A lysine sits in a loop just ahead of a short, largely hydrophobic strand in enoyl-CoA hydratase from Didymodactylos carnosus. That loop, the strand and the neighbouring helices formed the site for a 68-residue minibinder.

Target sequence: MPLSKPLLAAISGYAVAGGLELSLLADIRVGERSSKYGVYCRRLGVPLIDGGTVRLPRLIGLSRALDIIISGRTVNADEALQIGLINRLVDDGQSLNESISLAKELLKFPYECMNTDRLSAYYSISHTVDESLNNNLELSLNFYDNLSSSMF

Starting binder: HSYIYFLLVSDDEVIVLKVNKDGVFVGWQAIDEDGNVIVEDDDSDSVFSIDGDDDDKVVYRSLSKLSS

Structure prediction before any mutation:
Amino acid sequence: MPLSKPLLAAISGYAVAGGLELSLLADIRVGERSSKYGVYCRRLGVPLIDGGTVRLPRLIGLSRALDIIISGRTVNADEALQIGLINRLVDDGQSLNESISLAKELLKFPYECMNTDRLSAYYSISHTVDESLNNNLELSLNFYDNLSSSMF
Amino acid sequence: HSYIYFLLVSDDEVIVLKVNKDGVFVGWQAIDEDGNVIVEDDDSDSVFSIDGDDDDKVVYRSLSKLSS
Repeated sequence: MPLSKPLLAAISGYAVAGGLELSLLADIRVGERSSKYGVYCRRLGVPLIDGGTVRLPRLIGLSRALDIIISGRTVNADEALQIGLINRLVDDGQSLNESISLAKELLKFPYECMNTDRLSAYYSISHTVDESLNNNLELSLNFYDNLSSSMF
Repeated sequence: HSYIYFLLVSDDEVIVLKVNKDGVFVGWQAIDEDGNVIVEDDDSDSVFSIDGDDDDKVVYRSLSKLSS
């Protein structure tokens, strides 16, 4: 289940074990050039219990996810960008500033419409096309009801 | 230093959560759409939910306990 609000992650240094799993909750991840990613729990014999085995395959595909999960290998920032584990790659020290800039962009236009589209996209991952189109229509009708109200 | 910052975006503010590499919450602040700090709290023992319309979910704290 997605968060009710947009979440961005700005990653400086290591996102491993619980930090990796938590960062996968984010909609957009901004990683610094020196950042590293990995399933650190694999090295300690502890399974991923915070949703990593659910979220990672959906984000980067099953094959790439299994490579990281089973091996416990460290992924550098260039590879993370290439495989879609992060969305943006920035110079060291800039991930928070870039993420704040992105957050400002999200607030620049009508928030409810943006978040409605975001939630519709998440719904589509676990539902049929027909179910997803019906859900998208229902969310859009709610939006237009609210918009009609505010125009008065 | 290794930190993950999470930015929870609401319609009129951004809450910035500071998390160390192990997923432990170490502070937060609220900023407005212009980037100005509105509210700040660096109490690392605070429980803060990043999931839920009413902010009562403890997803964040649960992850930090698993990383310890």

All structures and binding effects described here were computed, and none was measured.

The binder's first strand lay alongside the target's strand, with binder Y3, Y5, L7 and V9 making backbone hydrogen bonds to target S12, A10, L8 and P6, respectively. Side chains alternate along a strand, so binder F6 faced target L22 and S23, while binder Y5, L7 and V9 faced the helical surface from target L96 to L107. Each design was made from the baseline, the best binder found up to that point.

In the F6A/I50L variant, the predicted interaction with the target was preserved. Binder F6 had rested against target L7, A9, L22 and S23, whereas alanine only grazed that area. In a binder loop, L50 reached target L3, where isoleucine had made no steady contact. One swap may have offset the other, and the starting binder remained the baseline.

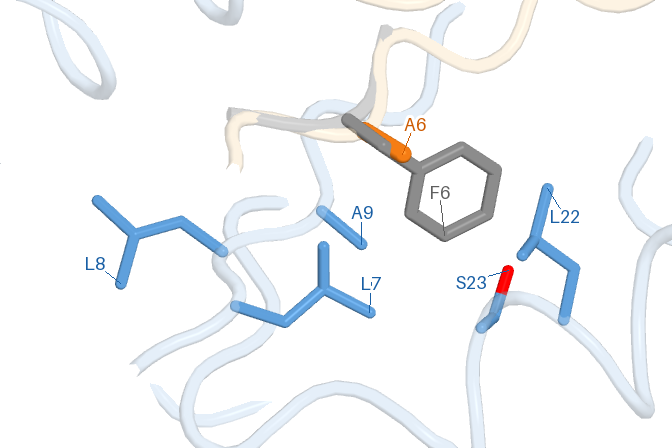
F6A is shown near target L7, A9, L22 and S23, with the old side chain gray, the new one orange and target residues blue. Each close-up shows one of several predicted models, with close polar atoms joined by dashes; only those that persist from model to model count as bonds in the text.

L7W/L8V rendered the binder far less sticky toward the target in the model. Binder L7 had fitted among target L8, S99 and I100, and binder L8 had touched target K5 and L7. The variant could not be placed reliably. Tryptophan was plausibly too bulky for the space between strand and helix, though the valine may have contributed.

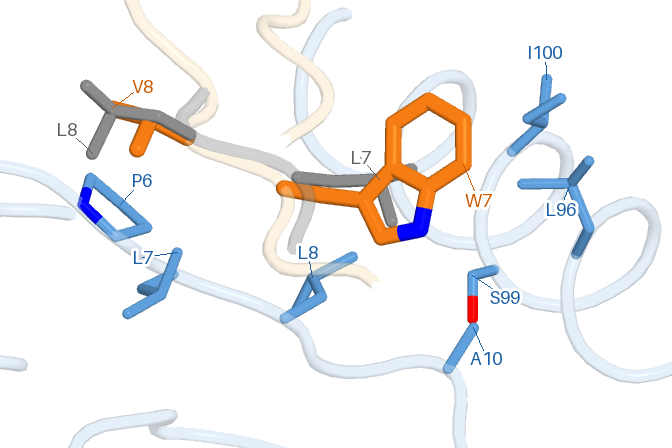
L7W/L8V is shown with target L7, L8, S99 and I100.

I4T/S10K was predicted to stabilize the complex. At one end of the binder's first strand, T4 gave up isoleucine's packing on target A15 and G19 and lightly touched target A10, I11 and S12. At the other, K10 lay against target K5, replacing serine's hydrogen bond. Binder D53 also gained a salt bridge to target K5, and binder D55 a hydrogen bond to the backbone of target S4. These polar contacts may have outweighed the lost packing. Both swaps were carried into the new baseline.

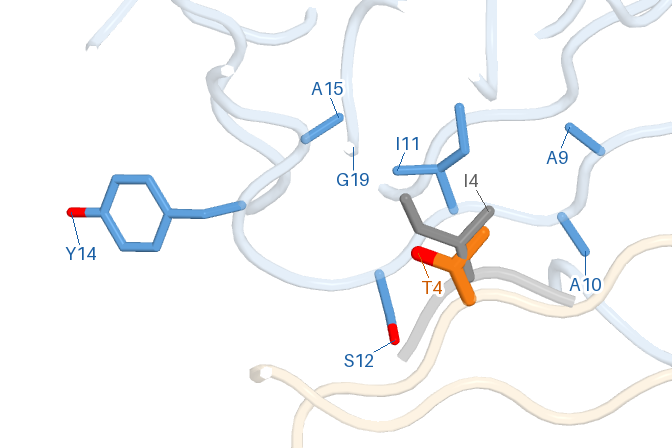
I4T is shown with target A10, I11, S12, A15 and G19.

Y3T/L7R was expected to bind far more loosely than this baseline. Binder Y3 had hydrogen-bonded to target S12, and binder L7 had nestled against target L8 and I100, but the variant found no dependable binding position. Burying a charge among hydrocarbon side chains is costly, which made arginine a likely cause.

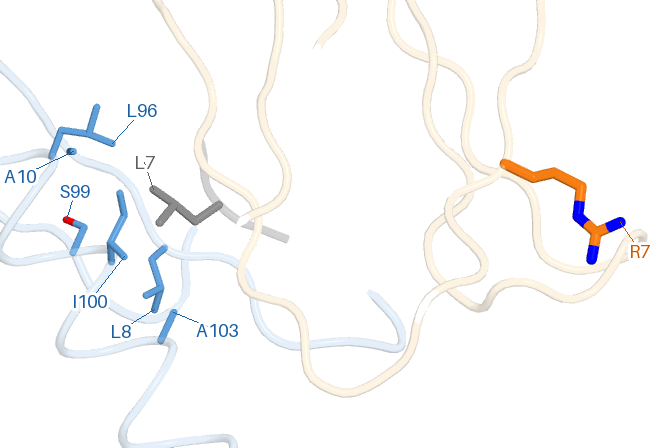
L7R, laid onto the earlier design's pose, is shown with target L8, S99 and I100.

With Y5A/D41G, the modelled interaction held about steady, and the baseline stayed. Binder A5 kept the backbone bond to target A10 but lacked the ring's contact with target L96. Binder position 41, in the fourth strand, had no lasting target contact either way. Binder D53 and D55 also lost their bonds to target K5 and S4, so neither those bonds nor the ring appeared essential.

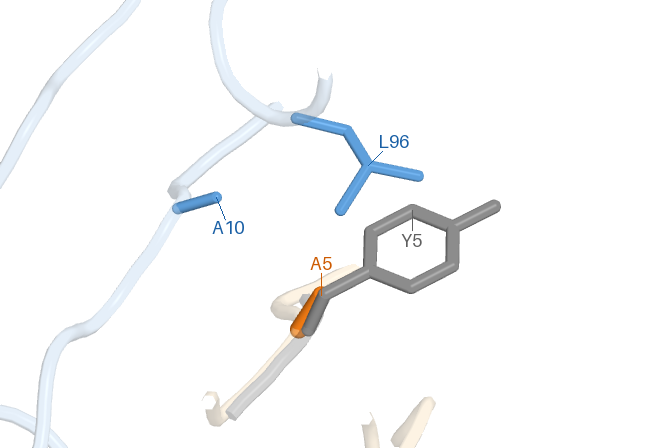
Y5A is shown with target A10 and L96.

L7I/L8T made the binder less sticky in the prediction. Binder I7 kept its backbone bond to target L8 but touched target L96 in place of I100. Binder T8 exchanged packing on target L7 for a hydrogen bond to the backbone of target P6. The binder shifted, and its V9 lost the backbone pairing with target P6. Two adjacent side chains branched at the beta carbon may have suited this stretch less well than leucines.

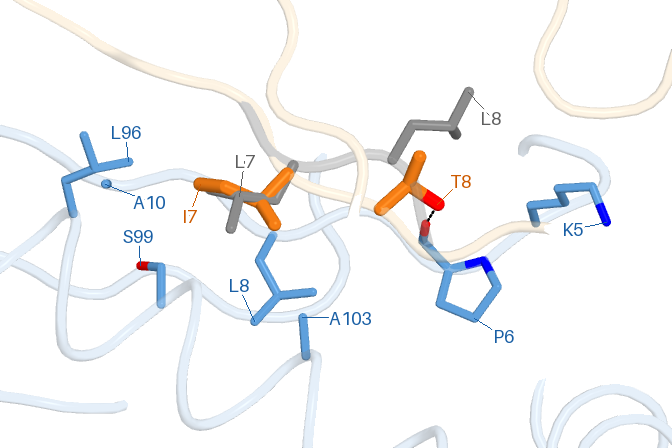
L7I/L8T is shown with target P6, L8, L96 and S99.

Y3F/F6V greatly destabilized the computed complex. The binder moved, so that its F3 lay against target K5, whereas Y3 had bonded to target S12. Binder V6 touched target L8 instead of the patch around target L22 and S23. Since alanine had been tolerated at position 6 alongside I50L, losing the ring was an incomplete explanation. Valine's shape or the swap at position 3 may have mattered.

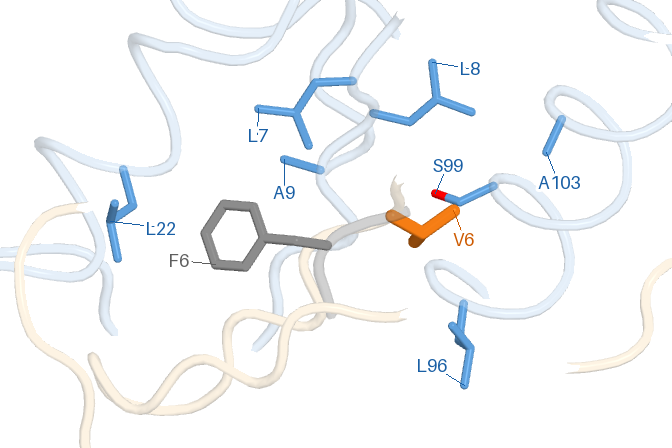
F6V is shown with target L7, L8, A9 and L22.

D11E/V16I was predicted to bind more tightly than the baseline. In the binder's second strand, V16 had only brushed target L96, while the larger isoleucine packed against target I100. In the preceding binder loop, E11 behaved much as aspartate had, touching target Y111 near the like charge of target E112. Added hydrophobic packing was the more visible explanation, although neither swap was tested alone. Both joined the baseline.

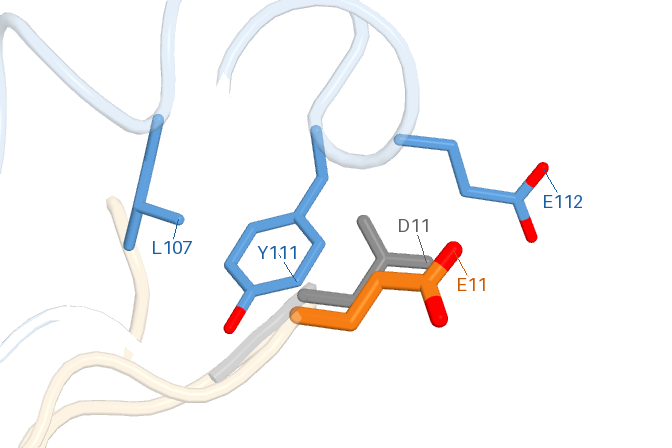
D11E is shown with target L107, Y111 and E112.

In the K10S/S62E variant, the predicted interaction was weakened. Binder S10 still touched target K5 and recovered its hydrogen bond to it. In the binder's second helix, E62 made fuller contact with target L22 than serine had, but brought a negative charge close to target D50. Repulsion there, the loss of the long lysine, or both could have been responsible.

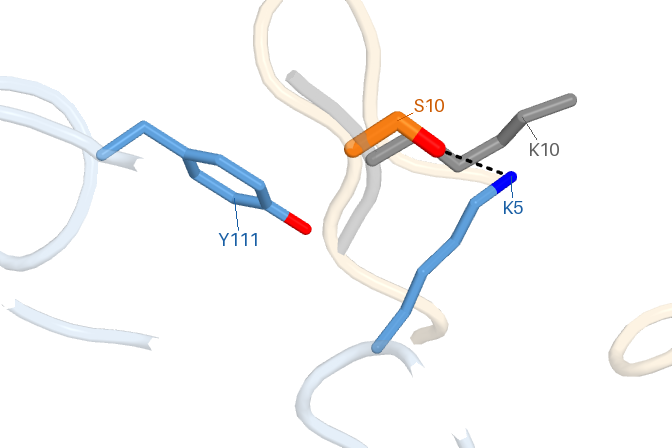
K10S is shown with target K5 and Y111.

L7V/K65R left the modelled binder much less sticky. Binder V7 retained its backbone bond and packing with target L8 but fell short of target S99 and I100. In the second helix, binder K65 had formed a salt bridge with target D50, while arginine found no steady partner. Two conservative swaps had thus removed contacts at separate parts of the site.

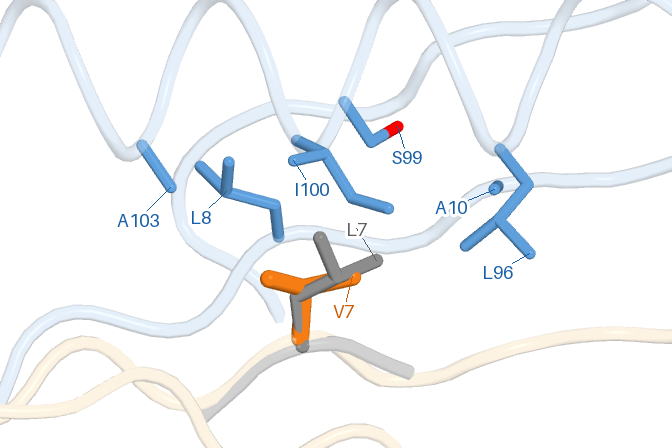
L7V is shown with target L8, S99 and I100.

E33L/D53E was computed to destabilize the complex. Both binder loop positions kept their partners, L33 touching target L107 and E53 bridging to target K5, so these contacts did not explain the result. The cost may have been indirect, since binder D34 lost its backbone hydrogen bond to target K104, and binder T4 and Y5 lost packing on target I11 and A10.

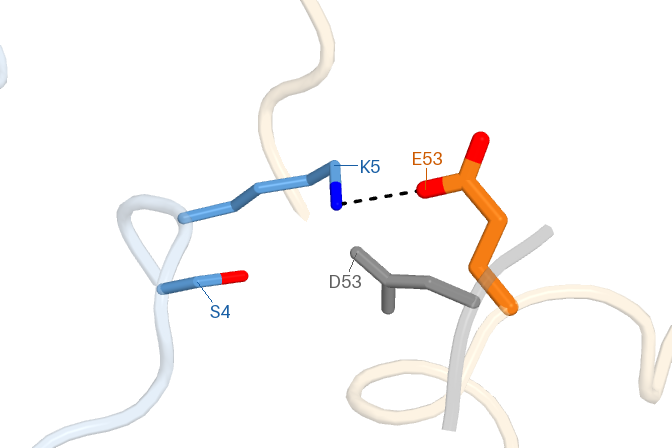
D53E is shown with target S4 and K5.

Y5E/K10S was predicted to be far looser than the baseline. Binder E5 kept the backbone bond to target A10 and still touched target L96, while S10 traded packing on target K5 for a hydrogen bond. The salt bridge from binder D53 also disappeared. Because alanine had been tolerated at position 5, a carboxylate beside a leucine seemed a likelier problem than the missing ring, with K10S possibly adding to it.

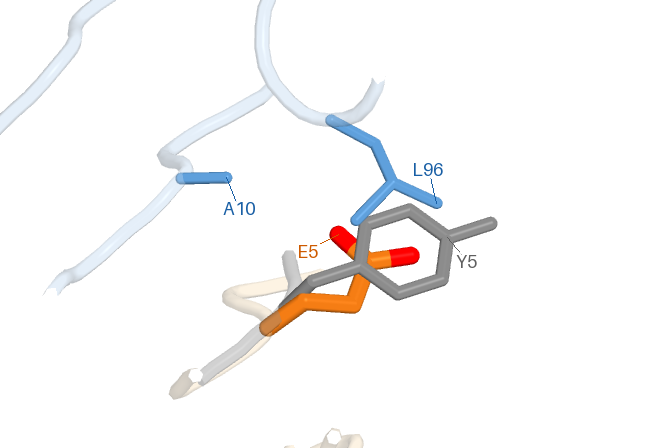
Y5E is shown with target A10 and L96.

In the Y3L/I16R variant, the computed interaction was greatly weakened. Binder L3 hydrogen-bonded to target S12, which Y3 only skimmed in this baseline, but binder R16 lost isoleucine's hold on target I100. The binder shifted, and its L7 no longer packed against target L8. This hydrophobic surface probably accommodated valine or isoleucine more readily than a long, charged side chain.

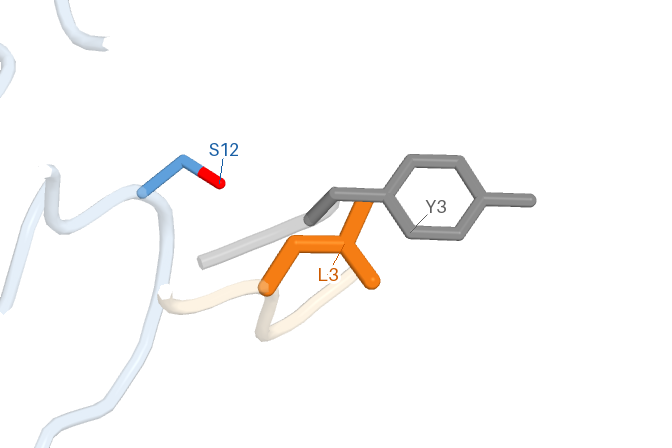
Y3L is shown with target S12.

S2H/V9F made the binder far less sticky by prediction. Binder H2 lay against target S12 and G13, where serine had hardly reached. Binder F9 kept valine's contacts with target P6, L8 and L107 and added packing on target A103, L106 and Y111. However, binder K10, E11 and V14 lost their packing on target K5, Y111 and A103, respectively. The large ring appeared to gain its contacts by crowding out its neighbours.

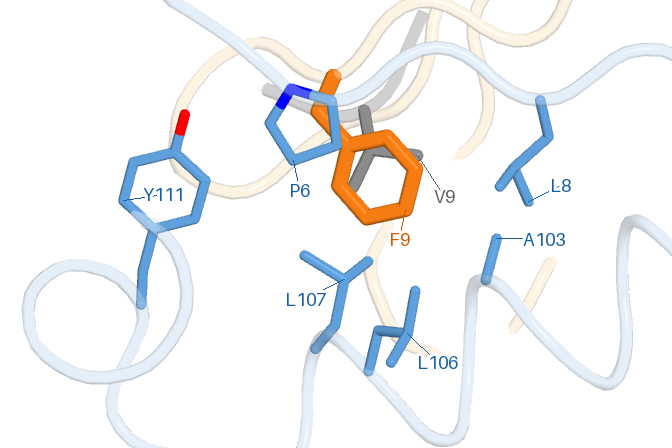
V9F is shown with target P6, L8, A103, L106, L107 and Y111.

L7R/E11Y strongly destabilized the predicted complex. Binder L7 had filled the space beside target L8 and I100, and binder E11 had touched target Y111. No trustworthy arrangement emerged for the variant. Any benefit from removing a negative charge near target E112 was presumably overwhelmed by the arginine.

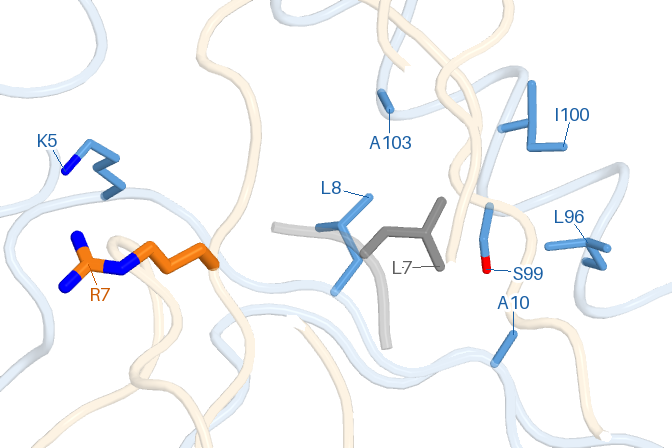
L7R, laid onto the earlier design's pose, is shown with target L8, L96, S99 and I100.

L7R/V9A was expected to bind much more loosely than the baseline. Binder L7 and V9 had both packed against target L8 and the adjoining helix, and again the variant could not be positioned with confidence. Charging one side chain and shortening the other probably undid much of this hydrophobic face.

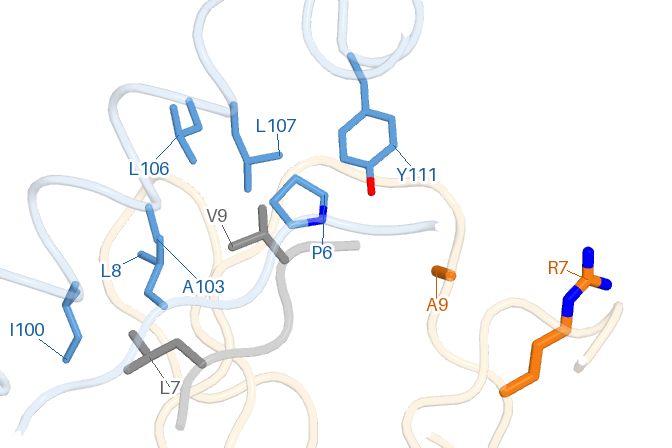
L7R/V9A, laid onto the earlier design's pose, is shown with target P6, L8, I100 and L107.

E33I/D56P weakened the modelled interaction. Binder I33 still touched target L107, but P56 gave up aspartate's packing and salt bridge with target K5 and merely grazed target L22. The binder shifted, and its D53 also lost the bridge to target K5. Proline has neither a charge nor a backbone amide hydrogen, so it may have both removed an attraction and disturbed the binder's second helix.

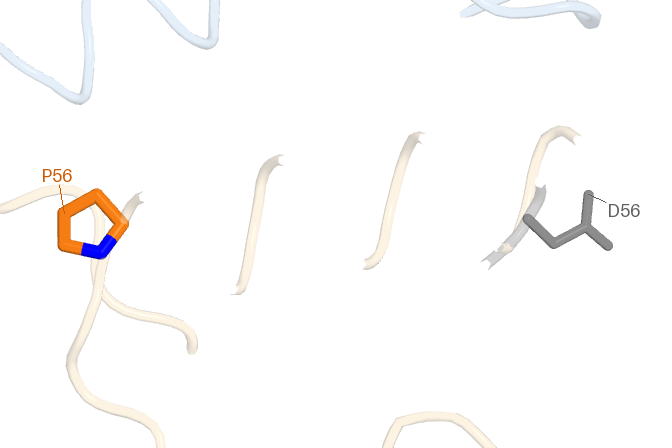
D56P is shown with the old binder laid onto the new pose and no target residue close enough to draw.

The best design overall carried I4T/S10K/D11E/V16I. It was predicted to bind far better than the starting binder, and its interface was modelled with confidence.

Final binder: HSYTYFLLVKEDEVIILKVNKDGVFVGWQAIDEDGNVIVEDDDSDSVFSIDGDDDDKVVYRSLSKLSS

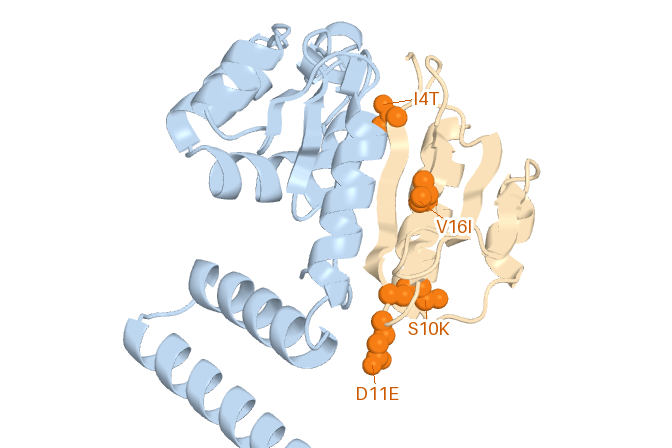
The whole final complex is shown with the target pale blue, the binder pale orange and the I4T/S10K/D11E/V16I side chains as orange spheres.

Because swaps came in pairs, preferences at single positions remained inferences. The predictions favored a binder strand paired with the target backbone from P6 to A10, carrying moderately sized hydrophobic side chains toward the adjoining helix. This meant leucine at binder position 7, against target L8, S99 and I100, and valine at position 9, against target P6, L8 and L107, supported by isoleucine at position 16 against target I100. The rings at binder positions 5 and 6 could each give way to alanine in the pairings tried, whereas every design that replaced binder Y3 fared much worse.

Around this core, the predictions favored binder T4 with K10, and E11 alongside I16. They also favored keeping binder E33, the aspartates at binder positions 53 and 56 near target K5, and binder K65 opposite target D50. They disfavored designs with charge at binder positions 5, 7 or 16, a change of size or branching at positions 7 to 9, proline at position 56, or an acidic side chain beside target D50.